The starting design is a 63-residue minibinder that lays one long strand between strands of its target, a DUF4402 domain-containing protein, and rests a helix alongside. All structures and binding effects here are computed, not measured.

Target sequence: MKKITLILLVSLISGTAFAQNSVTGEAQVNAEIVSPLGIASSGVLNFGTFTTSVNDATIVILPDGSEKNFSETDMVLPGDVFSVPTFTVTKSDNVAYSLELDVVDSPTLGENTLSLTNLTSTAGSANNSATSFTVGGTLNVPSDAAEGIYEGEVQVTVSYE

Starting design: QPPPPPGEAEAYMLAYFEIVPKDGDGPGSEEKRRRQEAEAARRRLERLQRRLQRQLERQLRRQ

Computed backbone of the complex, before any changes:
């Protein structure tokens, strides 16, 4: 029992350490024969590359990844790209689940921290039956935000109802 | 932290973006970017290590 549990933990760490697409995380979910609740992630919430505005601004990515909307157009750069992560849920048939989204590490670069708010998903907060969903959110960009690469982290929790 | 109950599961996702200068890149900007990417990667690994350590501690306590 102990040794099997440790092997599974090591495999999970290896997957998440190298693949921002989380493909190895999905492989580990496949080892579960009974219907425990499981979740695996693929991809990232990527707000892309932009400049600051003369005004404090927001960038909204819709949860289905269909749109990225800037509150201020002077932020926009040519060739703008963005993405949303996909989550795959392993569950028992006909059992609903609830969903909680939490920012566990606000986007940070050195001493600079920006606010990530209003996390949304294509699955609502309760009474969900979908085996996959995607997540969007709102990035708050002050006019004086420091240049550079920011990285934060979001925790997704699913629970049987 | 106690292990999650059998009817609960969690996953993590990164939030990521880059803010660039309005006037374009100055001297040394590529080196600065590489340092920032390395710092972000290091922070990601530290978060993963903390999660693994907690998971291992939970498994050892069950014995």
């Amino acid at each position: 029992m102990k040794k099997i549990t440790l092997i599974l933990l090591v495999s999970l760490i290896s997957g998440t350490a190298f693949a921002q697409n989380s493909v190895t995380g999905e492989a580990q979910v496949n080892a579960e024969i009974v219907s425990p609740l499981g979740i695996a992630s693929s991809g990232v919430l990527n707000f892309g590359t932009f400049t600051t505005s003369v005004n404090d601004a927001t960038i909204v990515i819709l949860p289905d990844g269909s749109e990225k909307n800037f509150s201020e157009t002077d932020m926009v750069l040519p060739g703008d790209v963005f993405s949303v992560p996909t989550f795959t849920v392993t569950k028992s048939d006909n059992v609903a689940y609830s969903l909680e989204l939490d920012v566990v590490d606000s986007p940070t670069l050195g001493e600079n921290t920006l606010s990530l708010t209003n996390l949304t998903s294509t699955a609502g907060s309760a009474n969900n039956s979908a085996t996959s969903f995607t997540v969007g959110g709102t990035l708050n960009v002050p006019s004086d935000a420091a240049e550079g690469i920011y990285e934060g982290e979001v925790q997704v929790t699913v629970s049987y109802e | 932290q106690p292990p999650p109950p059998p009817g609960e599961a969690e996953a993590y996702m990164l939030a990521y973006f880059e803010i660039v200068p309005k006037d374009g890149d100055g001297p040394g900007s590529e080196e600065k970017r590489r340092r920032q990417e390395a710092e972000a990667a290091r922070r990601r690994l530290e978060r993963l290590q903390r999660r693994l350590q907690r998971q291992l501690e939970r498994q050892l306590r069950r014995q």

The binder's strand, residues 8 to 19, pairs through backbone hydrogen bonds with target Gly148 to Val158 on one side and Leu45 to Phe50 on the other. Binder Ala11, Met13, Phe17 and Ile19 meet mostly hydrophobic surfaces, while arginines on the helix face target Asp105, Glu151 and Glu153. Mutations always refer to the binder.

Round 1 combines p.Glu10Thr, p.Met13Phe and p.Tyr16Arg. Originally, Glu10 hydrogen-bonds to target Gln155, Met13 sits among target Leu45, Pro85, Phe87, Val135 and Val154, and Tyr16 touches target Ile149. Modeling suggests that the binder gains affinity, and all three mutations carry forward. Thr10 touches Gln155 without the hydrogen bond, Phe13 also reaches target Val156, and Arg16 forms a salt bridge with target Glu151. A fuller pocket and a new charge pair may both contribute.

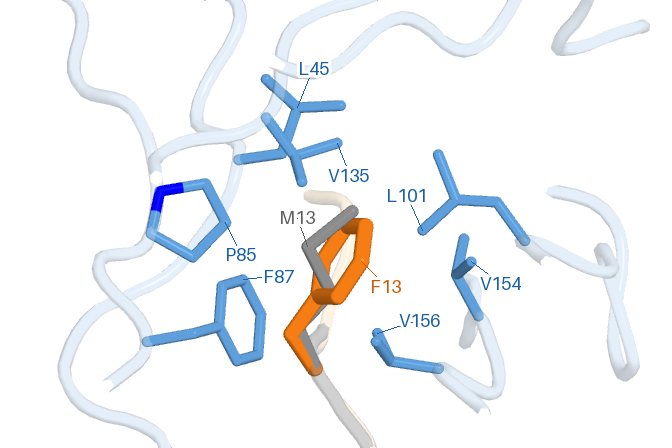
The p.Met13Phe site, with the old side chain gray, the new one orange, and target residues including Leu45, Phe87 and Val156 blue. In every panel, a dashed line is a polar contact in that particular model; the discussion ignores those that don't recur across predictions.

Round 2 tries p.Ala15Tyr and p.Ile19Leu. Ala15 only pairs its backbone with target Gly152, while Ile19 lies against target Phe50, Glu147 and Tyr150. Swap these in and the binder is predicted to end up weaker than the best design so far. Tyr15 reaches target Leu45, Pro107 and Leu116, and Leu19 adds target Thr51, Thr52 and Ala145, but the helix loses packing on target Thr108 and Glu151. The bulky ring may disturb the surrounding fit.

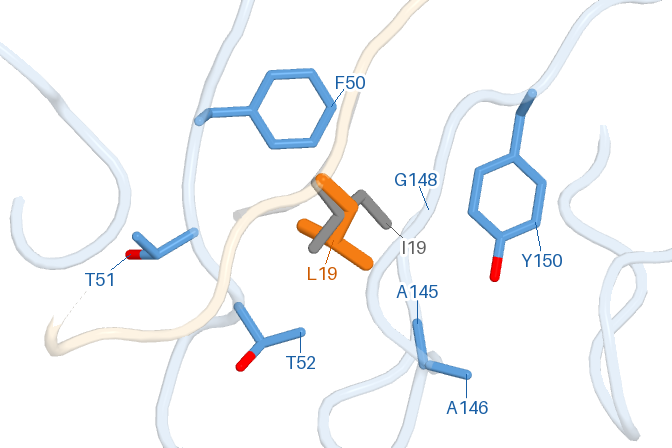
The p.Ile19Leu site with target Phe50, Thr52, Ala145 and Tyr150.

Round 3 brings p.Tyr12Leu, p.Ile19Met and p.Ala40Asn. Tyr12 covers target Val104, Glu153 and Gln155, Ile19 adjoins target Phe50, and Ala40 on the helix touches target Glu151. The set leaves an equally good binder in the prediction and is not kept. Leu12 gives up Val104 and a hydrogen bond to Gln155, Met19 adds target Thr52 and Ala145, and Asn40 bonds to the backbone of target Ile149. Either each is tolerated, or gains and losses cancel.

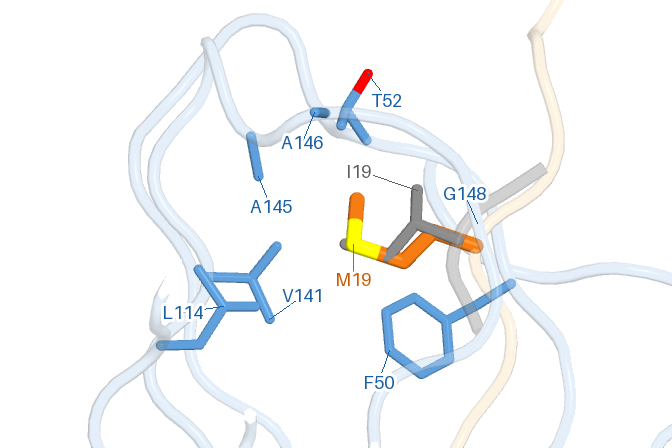
The p.Ile19Met site with target Phe50, Thr52 and Ala145.

Round 4 makes p.Ala11Ile, p.Tyr12Gln and p.Glu18Met along the strand. Ala11 touches target Ile39, Tyr12 spans target Val104, Glu153 and Gln155, and Glu18 touches target Ile149. Afterward, the binder is expected to hold on more loosely than the best design so far. Ile11 adds contacts including target Ser41 and Phe87, and Met18 adds target Thr49, but Gln12 keeps only Gln155 and loses its backbone bond to Ser41. Crowding at position 11 could be unsettling the strand.

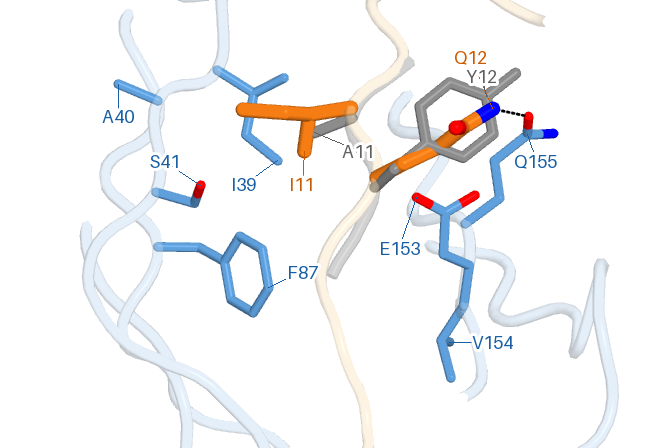
The p.Ala11Ile and p.Tyr12Gln sites with target Ile39, Ser41, Phe87 and Gln155.

Round 5 pairs p.Ala15Leu with p.Gln36Met. Ala15 bonds to target Gly152, and Gln36 on the helix touches target Leu109, Gly148 and Ile149, hydrogen-bonding to the Ile149 backbone. The computed result is a binder likely looser than the best design so far. Leu15 meets target Leu45, Phe47, Pro107 and Leu116, while Met36 loses Leu109 and the hydrogen bond. Leucine suits those oily neighbors chemically, but there may be too little room for it.

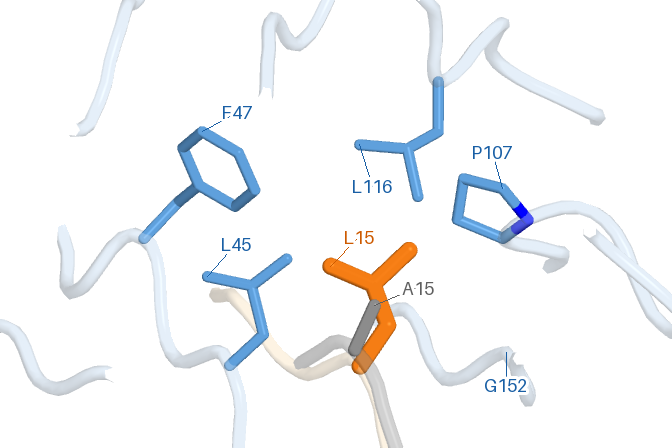
The p.Ala15Leu site with target Leu45, Phe47, Pro107 and Leu116.

Round 6 introduces p.Ile19Pro and p.Gln36Ala, where the old residues together contact target Glu147 through Tyr150, plus Phe50 and Leu109. The modeled interface is plausibly less stable. Pro19 keeps its backbone bond to target Gly148 but loses Glu147, and Ala36 retains only packing against target Ile149. The shorter side chains probably cover this patch less well.

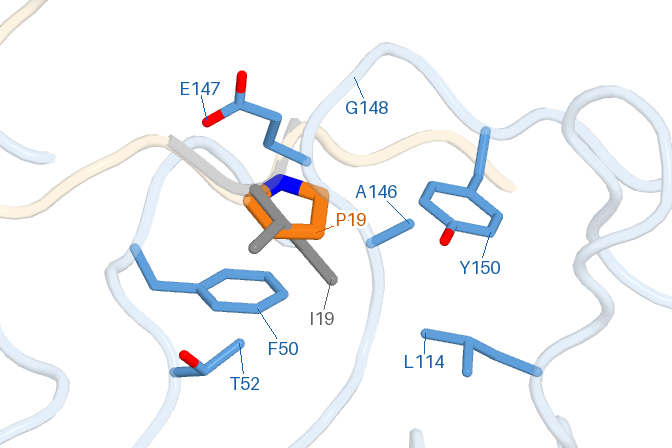
The p.Ile19Pro site with target Phe50, Glu147, Gly148 and Tyr150.

Round 7 tests p.Ala15Gly and p.Glu18Asp. Ala15 pairs with target Gly152, and Glu18 pairs with target Gly48 and Phe50 while touching Ile149. Modeling suggests that the binder loses affinity. Both new residues keep those contacts, although binder Arg33 and Gln36 lose interactions around target Ile149. Glycine and aspartate generally favor strands less than the residues they replace, which may explain the loss.

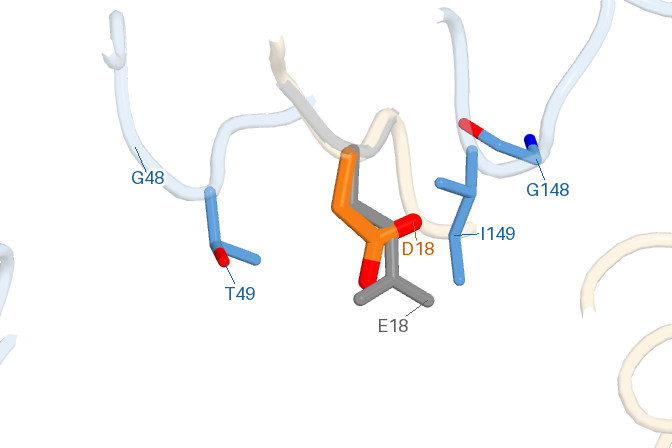
The p.Glu18Asp site with target Gly48, Thr49, Gly148 and Ile149.

Round 8 combines p.Phe13Tyr, p.Phe17Tyr and p.Glu18Gly. Phe13 fills the pocket by target Phe87, Phe17 sits among target Phe47, Phe50, Pro107, Leu114, Leu139 and Tyr150, and Glu18 touches target Ile149. With these swapped in, the binder is predicted to end up far weaker. It cannot be placed reliably, so its new contacts are unknown. Burying hydroxyls in hydrophobic pockets could be costly, as could a flexible glycine in the strand.

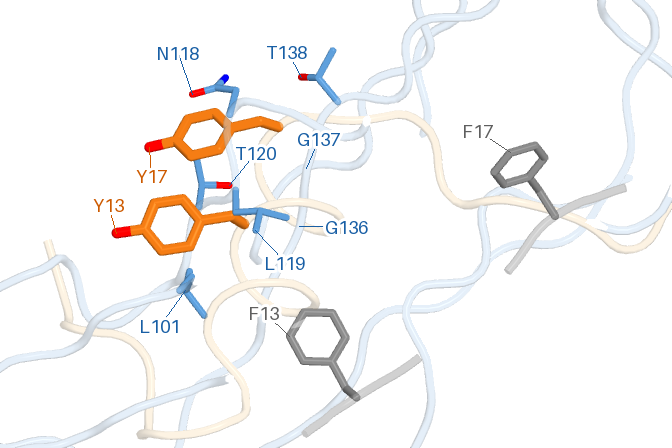
The p.Phe17Tyr and p.Phe13Tyr sites, laid onto the earlier design's pose, with target Leu101, Leu119 and Gly137.

Round 9 makes p.Thr10Asp, p.Arg16Ser and p.Ile19Met. Thr10 touches target Gln155, Arg16 pairs with target Glu151, and Ile19 meets target Phe50, Glu147 and Tyr150. These leave a weaker binder by prediction. Asp10 hydrogen-bonds to target Gln155 and Thr157, Ser16 keeps only backbone pairing, and Met19 trades Glu147 for target Ala145. Since Met19 also appears in the neutral round 3, the missing salt bridge is a likelier cause, perhaps alongside aspartate's poor fit to strands.

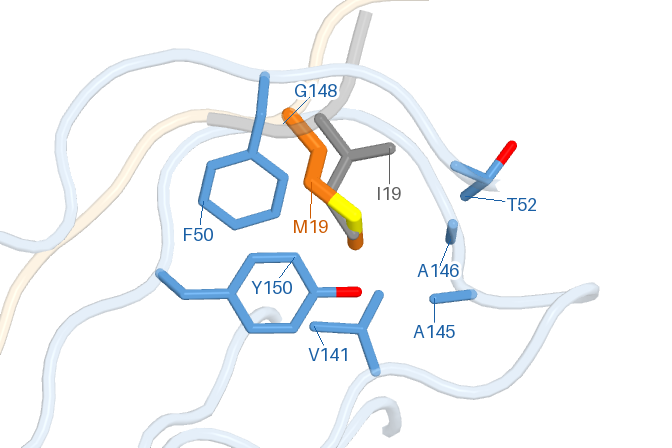
The p.Ile19Met site with target Phe50, Ala145 and Tyr150.

Round 10 tries p.Tyr12Asn and p.Phe17His. Tyr12 lies over target Glu153 and Gln155, and Phe17 occupies the pocket lined by target Phe47, Phe50 and Leu114. After these mutations, the binder is expected to hold on far more loosely than the best design so far. No dependable bound structure emerges. A smaller, polar ring probably suits that pocket poorly, though Asn12 may share the cost.

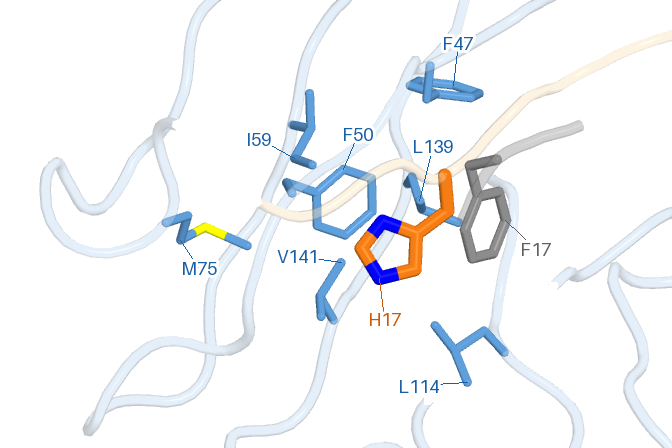
The p.Phe17His site, laid onto the earlier design's pose, with target Phe47, Phe50, Leu114 and Leu139.

Round 11 brings p.Ala9Lys, p.Phe13Met and p.Glu39Arg. Ala9 nestles against target Leu37, Gly38 and Ile39, Phe13 reaches target Val156, and Glu39 on the helix has no lasting contact. The binder is computed as likely looser than the best design so far. Lys9 packs against Leu37 alone, Met13 loses Val156, and Arg39 only grazes target Leu109. Binder Gly7 also loses its backbone bond to target Tyr160. Poorer packing at both strand positions is a reasonable explanation.

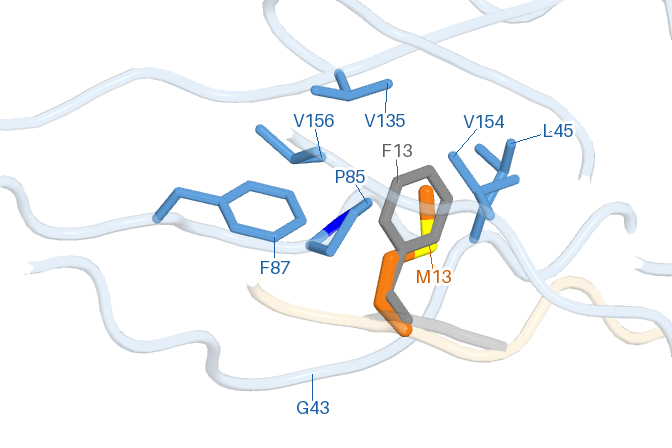
The p.Phe13Met site with target Leu45, Phe87, Val154 and Val156.

Round 12 tests p.Glu8Ser, p.Ala15Gly and p.Glu18Gln, whose original residues contact target Thr157, Gly152 and Ile149, respectively. The predicted interface is plausibly less stable. Ser8 shifts to target Ser159, and the other two keep their contacts. The contacts explain little, but Gly15 recurs from round 7, suggesting that alanine's methyl group helps steady the strand.

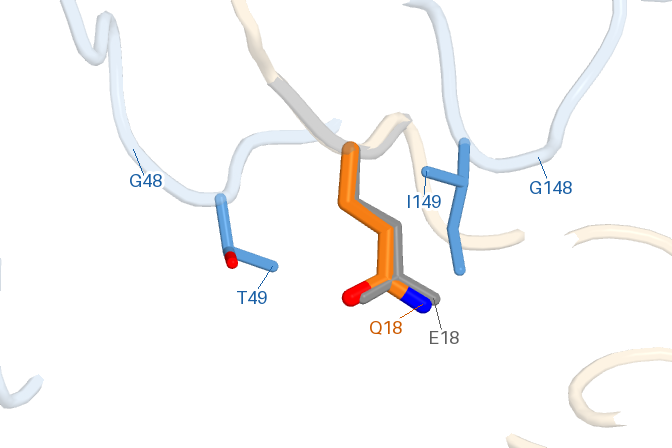
The p.Glu18Gln site with target Gly48, Thr49 and Ile149.

Round 13 pairs p.Ala11Arg with p.Arg47Thr. Ala11 touches target Ile39, and Arg47 on the helix forms salt bridges with target Asp105, Glu151 and Glu153. Modeling suggests that affinity falls. Arg11 gains a hydrogen bond to the Ile39 backbone, but Thr47 scarcely reaches the acidic patch, and binder Tyr12 loses its bond to target Ser41. Lost charge pairing and bulk at position 11 are both plausible causes.

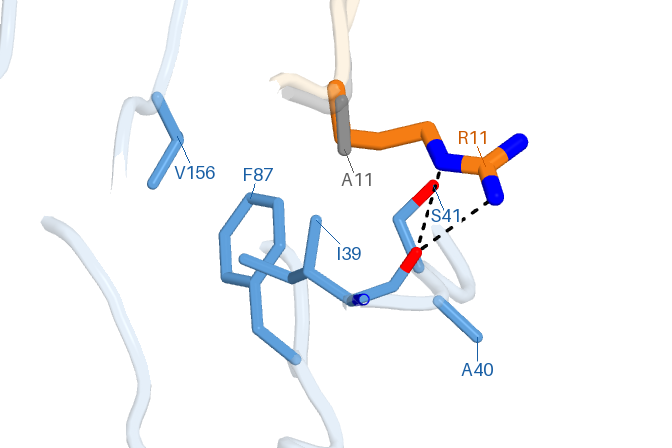
The p.Ala11Arg site with target Ile39, Ser41 and Phe87.

Round 14 makes p.Gln36Val and p.Glu39Lys on the helix. Gln36 touches target Leu109 and Gly148 and bonds to Ile149, while Glu39 has no regular partner. The pair leaves the binder predicted to be equally good and is not kept. Val36 retains Leu109 and Gly148 but loses Ile149, and Lys39 stays unengaged. The glutamine's hydrogen bond therefore seems dispensable in this setting.

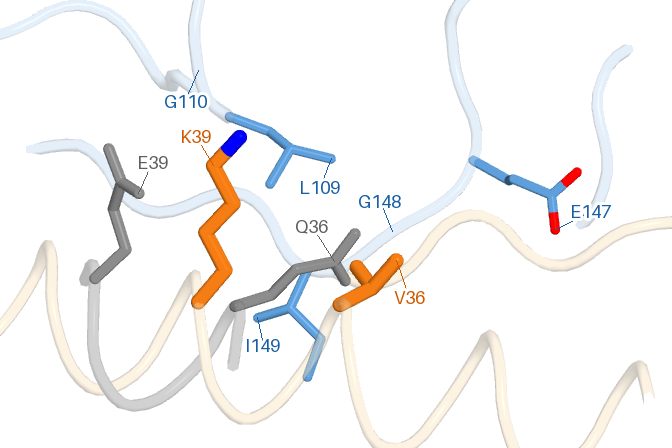
The p.Gln36Val and p.Glu39Lys sites with target Leu109, Gly148 and Ile149.

Round 15 introduces p.Gln1Pro and p.Gln36Asp. Gln1 makes no lasting target contact, and Gln36 lies against target Leu109, Gly148 and Ile149. Afterward, the binder is expected to hold on more tightly than the best design so far, and both mutations carry forward. Pro1 remains free. Asp36 keeps Leu109 and the Ile149 hydrogen bond, and binder Lys32 gains a bond to the backbone of target Glu147, although binder Arg47 loses its bridge to target Glu151. Aspartate may help position Lys32, one helical turn away, but neither mutation is tested alone.

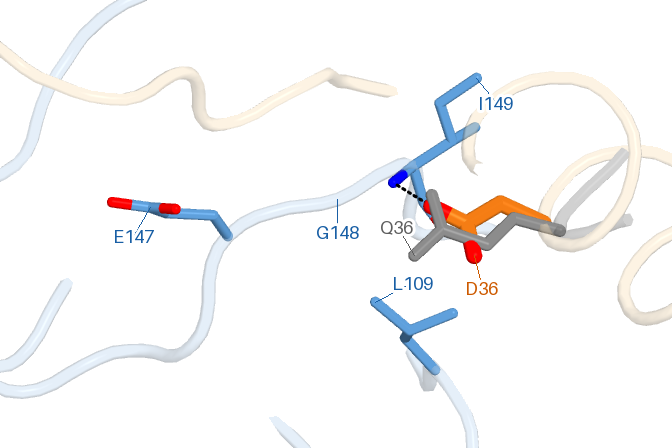
The p.Gln36Asp site with target Leu109, Glu147 and Ile149.

Round 16 combines p.Tyr12Leu, p.Ala15Val and p.Arg16Ile. Tyr12 hydrogen-bonds to target Gln155, Ala15 pairs with target Gly152, and Arg16 bridges to target Glu151. The prediction is a binder likely far looser than the best design so far. Leu12 loses that hydrogen bond, Val15 meets target Leu45, Phe47 and Leu116, and Ile16 leaves Glu151 for target Val44 and Asn46. Crowding at position 15 may compound the loss of the salt bridge.

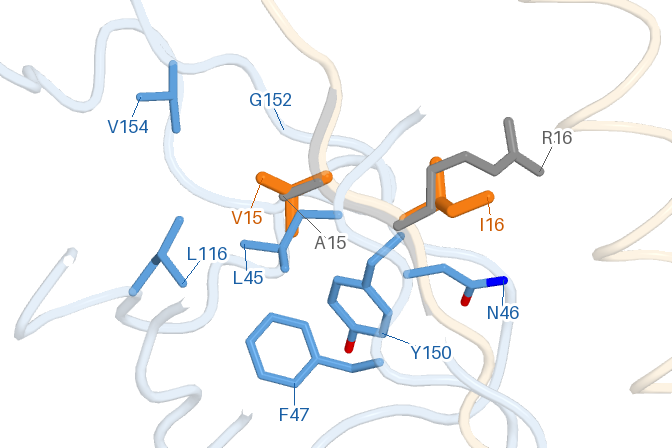
The p.Arg16Ile and p.Ala15Val sites with target Leu45, Asn46, Phe47 and Leu116.

Round 17 tries p.Ala9Gly, p.Lys32His and p.Asp36Val. Ala9 rests on target Leu37 through Ile39, while Lys32 and Asp36 bond to the backbone at target Glu147 and Ile149, respectively. The modeled interface is plausibly much less stable. Gly9 keeps only backbone pairing, His32 just brushes Glu147, and Val36 loses its hydrogen bond and target Leu109. Because Val36 is tolerated in round 14, the large drop may reflect weakening strand and helix together.

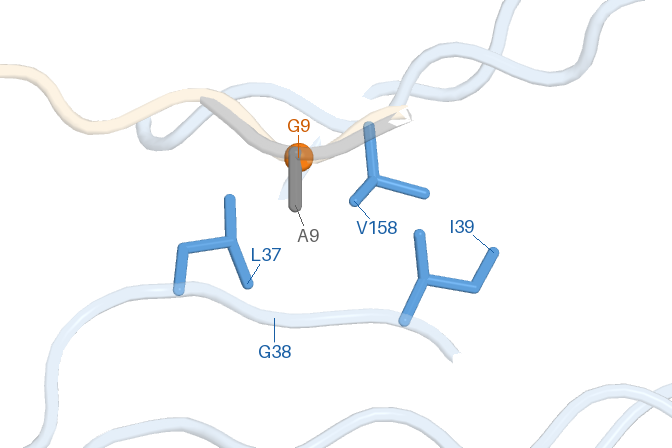
The p.Ala9Gly site with target Leu37, Gly38, Ile39 and Val158.

Round 18 tests p.Pro21Ile and p.Arg51Gly. Pro21, in the loop after the strand, touches target Glu147, and Arg51 on the helix forms a salt bridge with target Glu153. Modeling suggests a large loss of affinity. Ile21 keeps Glu147 and adds a backbone hydrogen bond to it, while Gly51 loses touch with the target. Beyond the missing charge pair, removing a loop proline and putting glycine in a helix may make the binder too flexible.

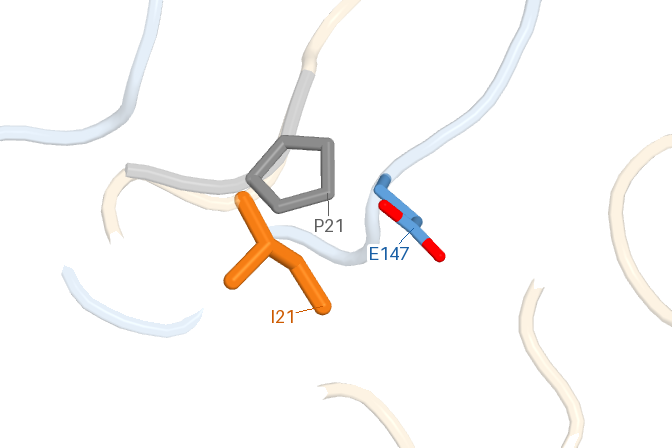
The p.Pro21Ile site with target Glu147.

Round 19 makes p.Pro5Asp in the leading loop and p.Ser29Ala in the helix, where neither original residue consistently touches the target. Swap these in and the binder is predicted to end up stronger, so both are kept. The new residues make no steady contact either, leaving the gain unexplained by direct interactions. Alanine's preference for helices is one possible contribution.

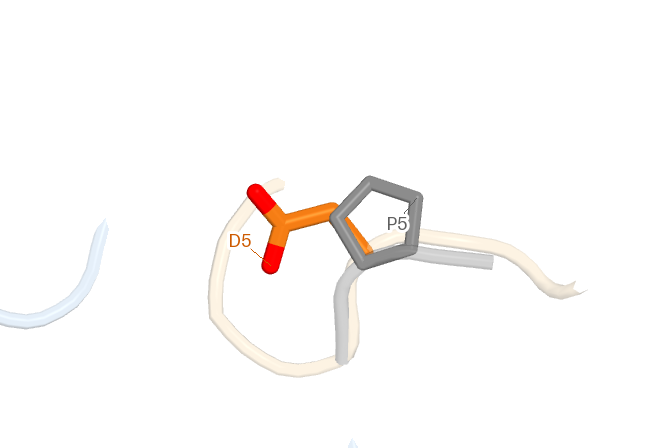
The p.Pro5Asp site, with no target residue near enough to be drawn.

The best design overall comes from round 19: PPPPDPGEATAYFLARFEIVPKDGDGPGAEEKRRRDEAEAARRRLERLQRRLQRQLERQLRRQ

It carries p.Gln1Pro, p.Pro5Asp, p.Glu10Thr, p.Met13Phe, p.Tyr16Arg, p.Ser29Ala and p.Gln36Asp. It is predicted to bind far better than the starting design, and its interface is modeled with confidence.

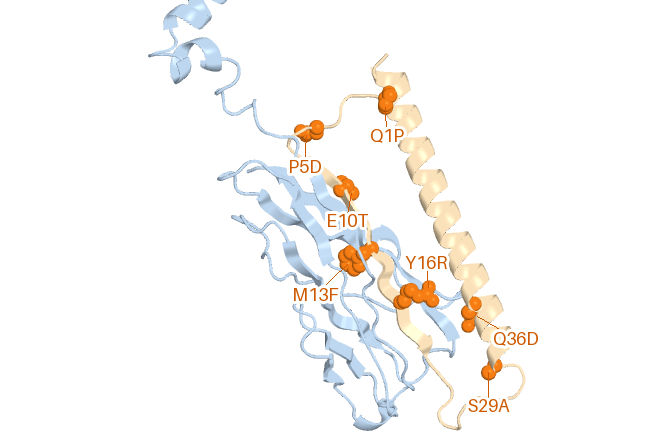
The whole final complex, with the target pale blue, the binder pale orange, and side chains that differ from the start as orange spheres.

Against this target, the predictions favor a strand paired along both edges, with side chains sized to each site. Because every round changes several residues, the preferences at single positions are inferences. Binder positions 13 and 17 do best with phenylalanine in their hydrophobic pockets. Position 19 suits isoleucine, with methionine possibly tolerated. Positions 9, 11 and 15 favor alanine: every variant that replaces one has weaker predicted binding, even when the new side chain adds contacts.

Outside those pockets, the predictions favor arginine at binder positions 16, 47 and 51, facing the acidic patch of target Asp105, Glu151 and Glu153. They also favor binder Lys32 and Asp36 beside the target backbone from Glu147 to Ile149, though position 36 allows some variety. They argue against polar rings in the phenylalanine pockets, extra bulk at the alanine sites, glycine in the strand or helix, and removal of the positive charges that meet the acidic patch.